Tuning an antibody against thiamine diphosphokinase

A phenylalanine sits among glutamates and a lysine on a helix of bacterial thiamine diphosphokinase, an oily spot in charged surroundings. It formed part of the site for an antibody Fv, whose variants were each compared with the best design so far, the incumbent. All structures and binding effects were computed, not measured.

Target: MKIAYLFLNGELRGSKKFYLNLIENQKGDIYCADGGANICYKLNLVPKEIYGDLDSIKDEVKEFYQEKNVKFIKFQVEKDYTDSELVLNEIQNKYDVIYCIAGLGGSIDHELTNINLLDKYS

Starting Fv: VH: QVQLVESGGGVVQPGRSLRLSCAASGFTFSDFQMHWVRQAPGKGLEWVALIRFKGTVKYYADSVKGRFTISRDNSKNTVYLQVNTLRAEDTALYYCARFYREKPYRIYEIFAYWGQGTLVTVSS VL: QSVLTQPPSVSAAPGQMVTISCSGSSSNDDDDDISWYQHLPGTAPKLLIYDDDERPSGIPDRFSGSKSGTSVTLGITGLQTGDEADYYCGTFDQTLQKYVFGGGTKLTVL

Predicted complex (target, then binder):
């Protein structure tokens, strides 16, 4: 089973230890949408790729991941898609399950913490 | 076996300079951020400086900013500390330490590996 | 900015237990990963505890870490004379990009 974690630009609802234990117990690839890189950095995680227009990433976070040779992928899309939708469209065929972490709005966070929201993309 | 060996300490007069070196072996040096930590006689550990992977990003303690320069040569597996305009309060045992424990997806912000230190004595 | 405060000294008899507190104000207090270092005179510092409560391989289980709010505690049980050392807590301040040590605690085993 191929797992991915997608960090978004919201707030964490659980402790740092909760998310680190989740990822340690279910290993998978780590992705960030734009300011989700700040959350990923706070958790001491290294993403595979960072997507978005990158303007909400703190300078020290961007600098750190650039030095780690993390791939930055900038969107060119003018459509009314959220950053999470754009990333999911890009990666969904590679994974059986994608967990969204620190989503904006309550329903995504509740689905991440209580149910496997991203099964519909596998 | 991870090893860190400091050198370049000595007795110098105030206002003089030294270059400290730390030779690293037993790991992929360019994957790790390196730090200097010092301990003055009768005092606690004091963090001095860090240098990131490629050597372009550096941070310093306020007590040494503008006087000390950290650098690295990844081809020689060596980190340096240029200590300029030395003062009596810079007298200390200077340790080189490796920051981070490696995992592909996770970083631990810890000092698990240290050298034995090199002594700098600033005396007139 | 970040300051980690430790008691300057603690003491207890062999076989007893001590705790050493580490408390601080930093921009990321809730998410700080506190490490503990043992420093015996004439040697390099040695990592005892990381991530507040994780023990590296080779460290006896007499050494333990715990966290409550912004306060982190090192516990040492079954004290031995070889445990006499200076003990430092430390953390990386991600906002300032600087490492911070506590002032250190001298443990005396009487």
């Amino acid at each position: 089973m191929k797992i991915a974690y997608l960090f978004l630009n919201g707030e964490l609802r659980g402790s740092k230890k909760f998310y680190l234990n989740l990822i340690e117990n279910q290993k998978g690839d780590i992705y960030c949408a734009d300011g989700g890189a700040n959350i990923c950095y706070k958790l001491n995680l290294v993403p595979k790729e960072i997507y978005g227009d990158l303007d909400s990433i703190k300078d020290e976070v961007k600098e750190f991941y650039q030095e780690k040779n993390v791939k930055f992928i900038k969107f060119q899309v003018e459509k009314d898609y959220t950053d999470s939708e754009l990333v999911l469209n890009e990666i969904q065929n590679k994974y059986d399950v994608i967990y969204c972490i620190a989503g904006l709005g309550g329903s995504i966070d509740h689905e991440l913490t209580n149910i496997n929201l991203l099964d519909k993309y596998s | 076996q991870v090893q860190l060996v400091e050198s370049g300490g000595g007795v110098v007069q105030p206002g003089r300079s030294l270059r400290l070196s730390c030779a690293a072996s037993g790991f992929t040096f360019s994957d790790f951020q390196m730090h200097w930590v010092r301990q003055a006689p009768g005092k606690g550990l004091e963090w001095v400086a860090l240098i990131r992977f490629k050597g372009t990003v550096k941070y310093y303690a306020d007590s040494v900013k503008g006087r000390f320069t950290i650098s690295r040569d990844n081809s020689k597996n060596t980190v340096y500390l240029q200590v300029n305009t030395l003062r009596a309060e810079d007298t200390a045992l200077y340790y080189c330490a490796r920051f981070y424990r490696e995992k592909p997806y996770r970083i631990y912000e810890i000092f698990a590996y240290w050298g034995q230190g090199t002594l700098v004595t600033v005396s007139s | 900015q970040s300051v980690l405060t430790q008691p300057p000294s603690v003491s207890a008899a062999p076989g007893q237990m001590v705790t050493i507190s580490c408390s601080g104000s930093s921009s990321n207090d809730d998410d700080d990963d506190i490490s503990w270092y043992q420093h015996l005179p004439g040697t390099a510092p040695k990592l005892l505890i990381y991530d507040d409560d994780e023990r590296p391989s080779g460290i006896p289980d007499r050494f333990s870490g715990s966290k409550s709010g912004t306060s982190v505690t090192l516990g040492i049980t079954g004290l031995q004379t070889g445990d006499e050392a200076d003990y430092y807590c430390g953390t990386f301040d991600q906002t300032l990009q600087k490492y911070v040590f506590g002032g250190g605690t001298k443990l005396t085993v009487l």

Numbering runs sequentially along each chain. Antibody residues are marked VH or VL, and unmarked residues belong to the target.

The first variant was VL Gln94→Ser in CDR-L3, where glutamine hydrogen-bonded to the backbone of Tyr41 and lay against Tyr41 and Lys42. Following this mutation, the Fv was predicted to bind less tightly. Serine only grazed Tyr41, probably being too short to reach its backbone.

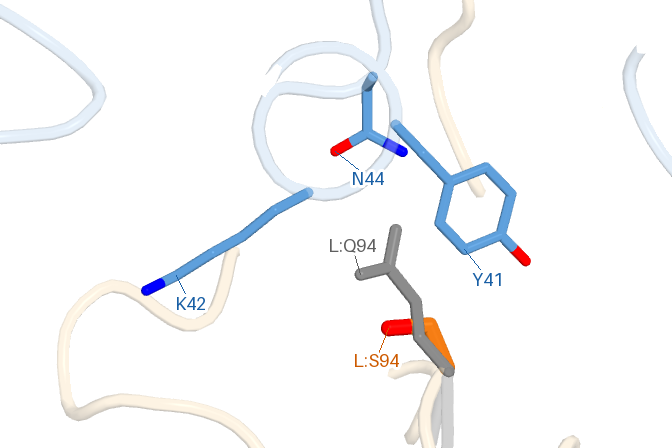
VL Gln94→Ser beside Tyr41, Lys42 and Asn44, with the old side chain gray, the new one orange and target residues blue. Only one of the repeated predictions is pictured each time, with dashes for its possible hydrogen bonds; the discussion ignores those that don't recur across predictions.

In VH Phe53→Thr + VL Asp31→Glu, the CDR-H2 phenylalanine had rested on Phe64, Glu67 and Lys68, and the CDR-L1 aspartate on Lys16. Introducing the pair kept predicted affinity about level. VH Thr53 made a backbone hydrogen bond with Glu67, while VL Glu31 touched Lys16 and Lys42. Either the ring was dispensable or the new contacts offset its loss.

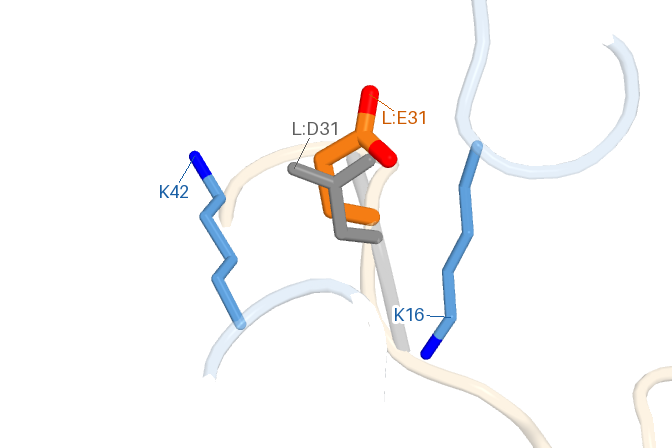
VL Asp31→Glu with Lys16 and Lys42.

VH Thr56→Val replaced a CDR-H2 residue that hydrogen-bonded to Glu67. For modelled binding, it was roughly neutral. Valine, similar in shape but lacking the hydroxyl, made no lasting contact, suggesting that the bond had been worth little.

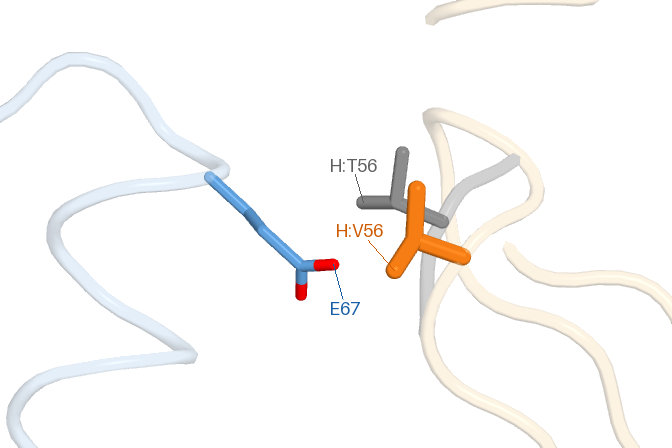
VH Thr56→Val with Glu67.

VH Arg101→Glu reversed the charge of a CDR-H3 residue with no stable hold on the target. The calculations indicated that it favored complex formation, and it became the incumbent. Glutamate made no stable contact either, though VH Tyr105 gained a hydrogen bond to Asp29. The effect may have come through loop shape or overall charge, but the contacts left this open.

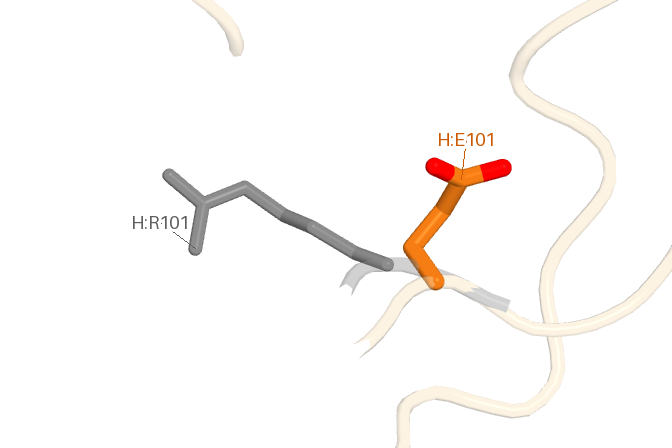
VH Arg101→Glu, with no target residue near enough to draw.

VH Arg52→Trp + VH Glu102→Lys altered a CDR-H2 arginine that bonded to the Glu60 backbone and leaned on Phe64 and Glu67, and a CDR-H3 glutamate salt-bridged to Lys68. The pair rendered the Fv far less potent at binding in the model. Tryptophan spread across Glu60, Glu63, Phe64 and Glu67, while the new lysine sat near Lys68. Removing a positive charge from an acidic patch and pairing like charges could both have hurt.

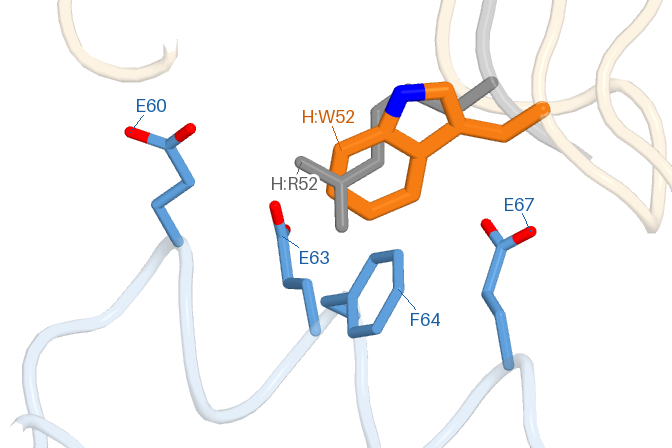
VH Arg52→Trp with Glu60, Glu63, Phe64 and Glu67.

VH Tyr105→Lys + VH Arg106→Met changed the middle of CDR-H3. Tyrosine had bonded to Asp29, touched Ile30 and paired backbones with Val46, while arginine lay on Leu20 and Leu45. The variant was expected to bind less tightly. Lysine kept the backbone pairing and salt-bridged to Asp29, and methionine kept both leucine contacts, so the loss had no obvious explanation.

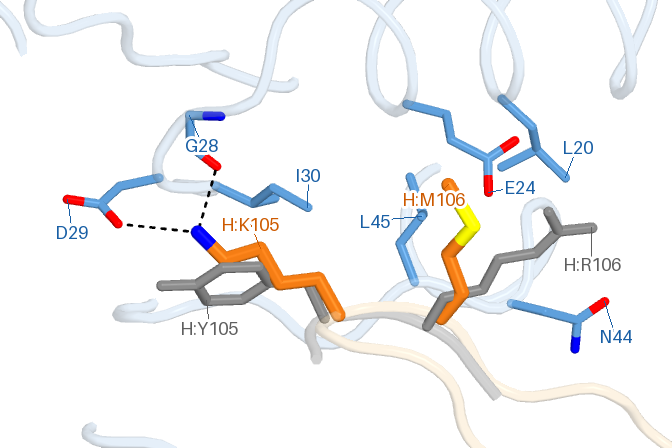
VH Tyr105→Lys + VH Arg106→Met with Leu20, Glu24, Asp29, Ile30 and Leu45.

VH Arg52→Tyr + VL Gln94→Val replaced the residues that bonded to the backbones of Glu60 and Tyr41, respectively. Introducing them lowered predicted affinity. Tyrosine lay on Glu63, Phe64 and Glu67, and valine on Tyr41, but both bonds were gone. Nonpolar contact seemed a poor substitute, though the two effects could not be separated.

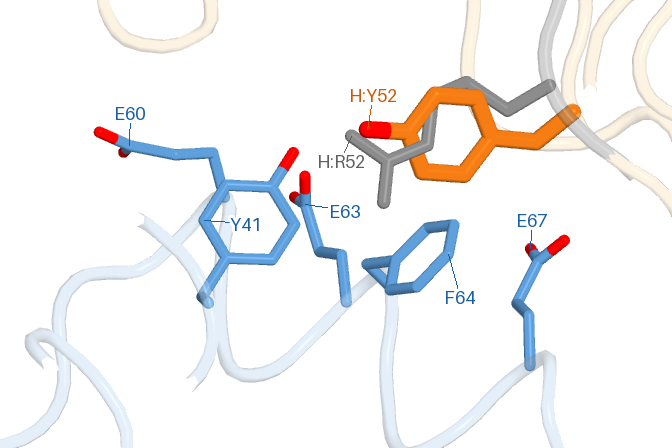
VH Arg52→Tyr with Glu60, Glu63, Phe64 and Glu67.

In VH Arg106→His + VL Asp29→Trp, the arginine had covered Leu20 and Leu45, and the CDR-L1 aspartate had only brushed Lys42. For computed binding, the combination was detrimental. Histidine touched both leucines and Asn44, while tryptophan found no partner. Losing either charge might have mattered, but the contacts gave no clear cause.

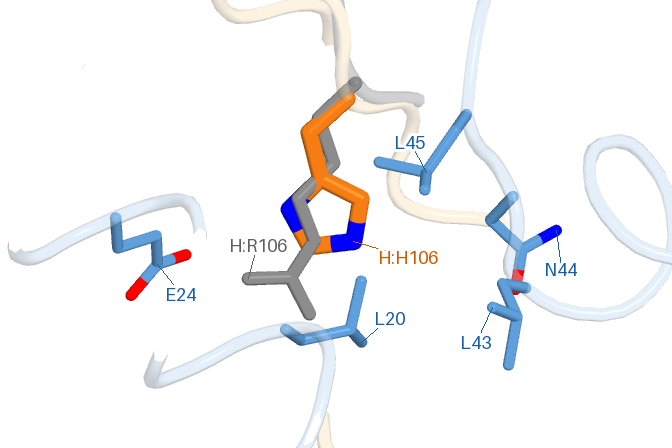
VH Arg106→His with Leu20, Glu24, Asn44 and Leu45.

VH Ile107→Pro + VL Gln94→Arg changed the glutamine at Tyr41 and a CDR-H3 isoleucine that nestled against Val46 and Phe64 while pairing backbones with Asn44. The calculations indicated that this strongly disfavored complex formation, and no reliable bound structure emerged. Proline lacks a backbone NH and could have broken the pairing, although arginine may also have contributed.

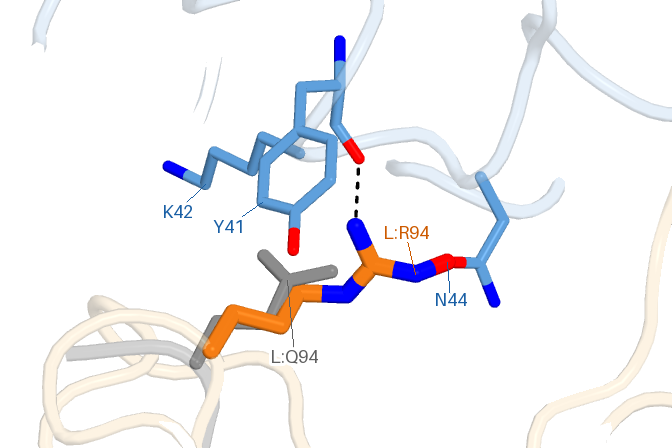
VL Gln94→Arg with Tyr41, Lys42 and Asn44.

VL Asp31→Ser + VL Gln94→Pro replaced an aspartate now skimming Ser15, Lys16 and Lys42, along with the glutamine bonded to Tyr41. This rendered the Fv a less potent binder in the prediction. Serine made a backbone hydrogen bond with Lys16 and touched Lys42, but proline scarcely reached Tyr41. Losing the glutamine's bond was again a plausible cause.

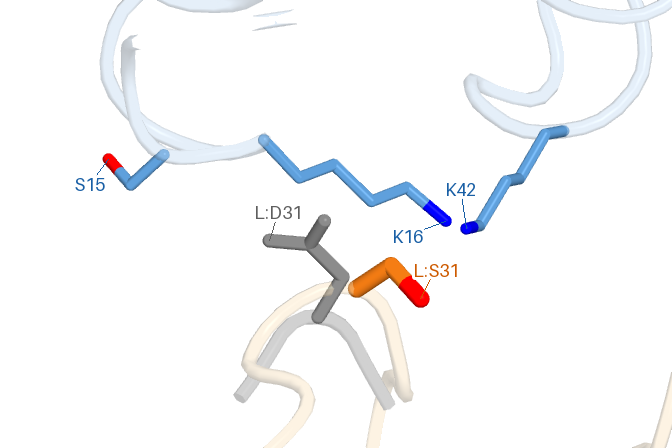
VL Asp31→Ser with Ser15, Lys16 and Lys42.

VH Ile107→Pro + VL Gln97→Gly removed the isoleucine paired with Asn44 and a CDR-L3 glutamine that hydrogen-bonded to Tyr41. Following these mutations, the Fv was predicted to bind much less tightly. Again it could not be placed reliably on the target. Proline was the shared suspect, leaving the cost of glycine unknown.

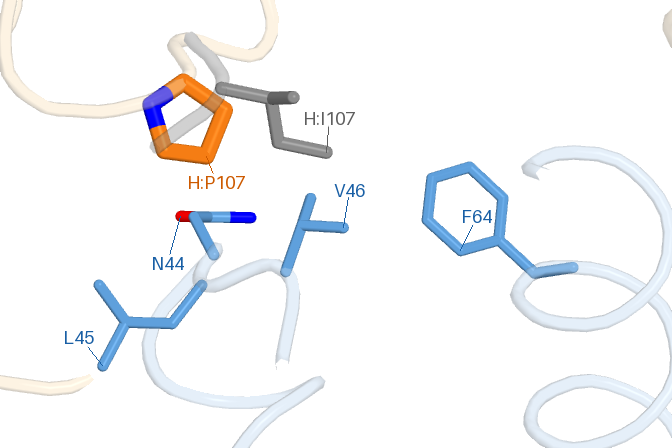
VH Ile107→Pro, laid onto the earlier design's pose, with Asn44, Leu45, Val46 and Phe64.

VL Phe92→Trp enlarged a CDR-L3 ring that was just within reach of Tyr41. Introducing it reduced computed affinity. Tryptophan made no lasting contact, VL Asp53 lost its salt bridge to Lys17, and VH Tyr105 traded its Asp29 bond for contact with Ile23 and Leu45. The extra bulk may have nudged neighboring loops.

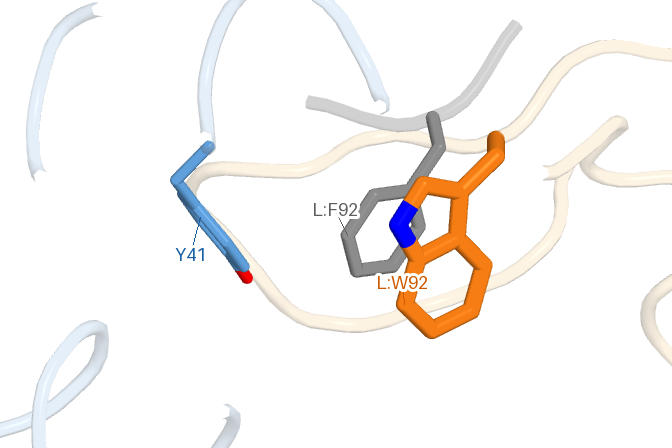
VL Phe92→Trp with Tyr41.

In VH Val57→Arg + VH Phe99→Trp, the CDR-H2 valine had grazed Glu63, and the CDR-H3 phenylalanine had no regular target contact. For predicted binding, the pair was beneficial, and it became the incumbent. Arginine reached Glu60 and salt-bridged to Glu63, while tryptophan stayed off the target. Matching the acidic helix was the likeliest reason, though neither mutation was tried alone. The gain came despite VH Glu102 losing its bridge to Lys68.

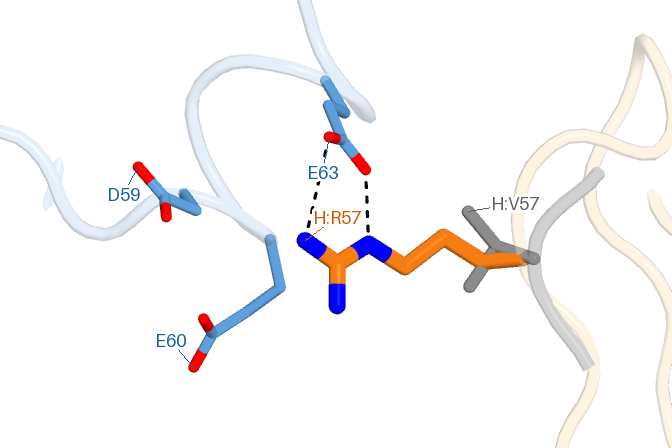
VH Val57→Arg with Asp59, Glu60 and Glu63.

VL Asp31→Val + VL Asp33→Tyr removed two CDR-L1 charges, the first loosely near Lys16 and Lys42, the second salt-bridged to Lys16. The calculations indicated a roughly neutral effect on complex formation. Valine lost touch with the target, and the VL Asp53 bridge to Lys17 disappeared, but tyrosine lay across Lys16, Lys17 and Leu20. Its broad face may have compensated.

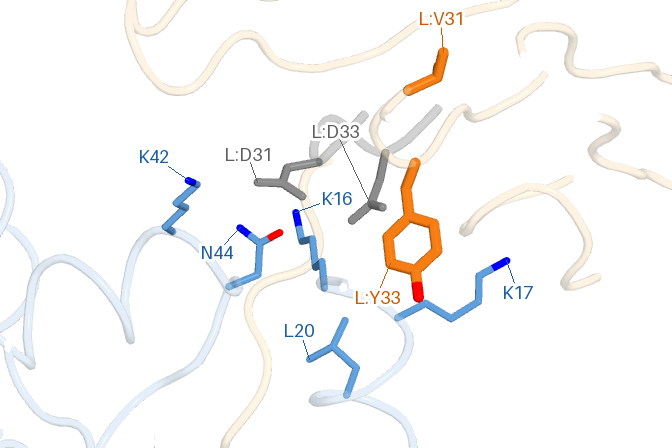
VL Asp31→Val + VL Asp33→Tyr with Lys16, Lys17, Leu20, Lys42 and Asn44.

VH Glu109→Arg reversed the charge of a CDR-H3 residue hydrogen-bonded to Asn44. It left the Fv neither more nor less potent at binding in the model. Arginine also bonded to Asn44 and touched Tyr41, while VL Gln94 shifted its bonds to Asn44 and the Lys42 backbone. Asparagine both donates and accepts hydrogen bonds, which may be why either charge served.

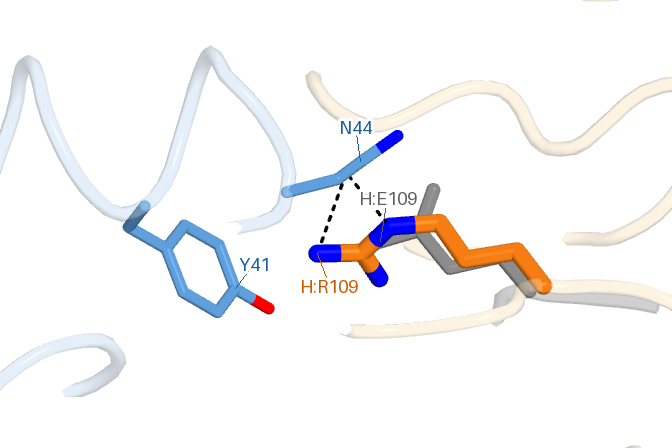
VH Glu109→Arg with Tyr41 and Asn44.

In VH Arg106→Met + VH Ile107→Pro, the arginine had rested on Leu20, and the isoleucine had paired with Asn44 amid Tyr41, Val46 and Phe64. The variant was expected to bind far less tightly, and it yielded no trustworthy complex. Methionine here had earlier allowed a bound structure, whereas no variant with this proline did, pointing to a disrupted CDR-H3 backbone.

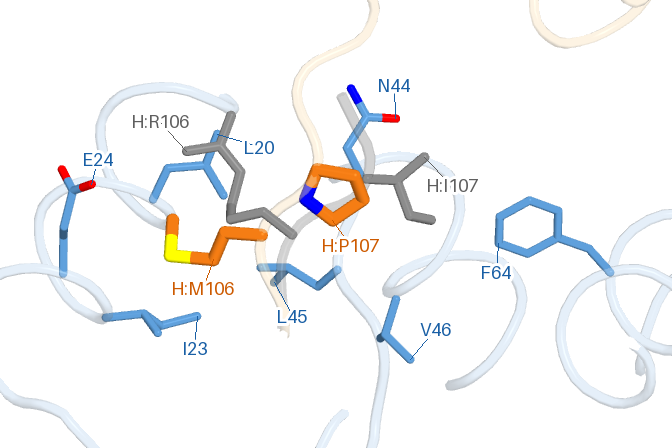
VH Arg106→Met + VH Ile107→Pro with Leu20, Asn44, Leu45, Val46 and Phe64.

VH Phe53→Val + VH Ile110→Val shrank two side chains. The phenylalanine had touched Phe64, Glu67 and Lys68, with a backbone bond to Glu67, while the CDR-H3 isoleucine had no consistent contact. Introducing the pair raised predicted affinity, making it the incumbent. VH Val53 touched only Glu67, VH Val110 stayed clear, and VH Arg52 exchanged its Glu60 bond for a salt bridge to Glu67. Removing the ring perhaps gave that arginine room, though either mutation could have been responsible.

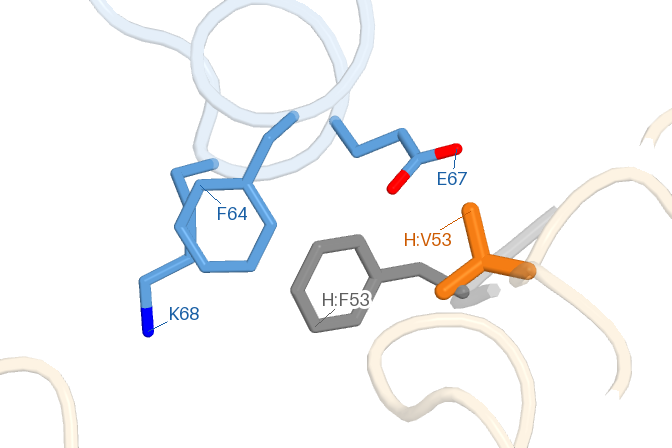
VH Phe53→Val with Phe64, Glu67 and Lys68.

That variant was the best overall, with a confidently modelled interface and far better predicted binding than the start. It carried VH Phe53→Val + VH Val57→Arg + VH Phe99→Trp + VH Arg101→Glu + VH Ile110→Val, and its VH Glu101 now salt-bridged to Lys68.

Final Fv: VH: QVQLVESGGGVVQPGRSLRLSCAASGFTFSDFQMHWVRQAPGKGLEWVALIRVKGTRKYYADSVKGRFTISRDNSKNTVYLQVNTLRAEDTALYYCARWYEEKPYRIYEVFAYWGQGTLVTVSS VL: QSVLTQPPSVSAAPGQMVTISCSGSSSNDDDDDISWYQHLPGTAPKLLIYDDDERPSGIPDRFSGSKSGTSVTLGITGLQTGDEADYYCGTFDQTLQKYVFGGGTKLTVL

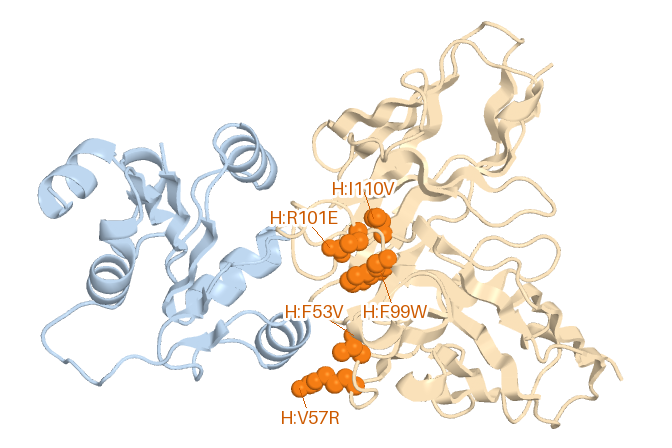
The final complex, with the target pale blue, the Fv pale orange and side chains that differ from the start as orange spheres.

Against this target, the predictions favored a CDR-H3 that paired backbones with Val46 and Asn44 through VH Tyr105 and VH Ile107, with the isoleucine's hydrophobic side chain against Val46 and Phe64. Around that core, the best design matched charges: VH Arg52 and VH Arg57 met Glu67 and Glu63, VH Lys103 met Glu24, VH Glu101 met Lys68, and acidic VL residues met Lys16 and Lys17. Near Tyr41, the predictions preferred the long, hydrogen-bonding side chain of VL Gln94. A small residue sufficed at VH 53, and there was latitude at VH 56, VH 109, VL 31 and VL 33.

The predictions disfavored shortening VL Gln94 or enlarging VL Phe92. On the evidence of paired mutations only, they also argued against aromatics at VH 52, lysine facing Lys68, replacing VH Tyr105 or VH Arg106 and, above all, proline at VH 107.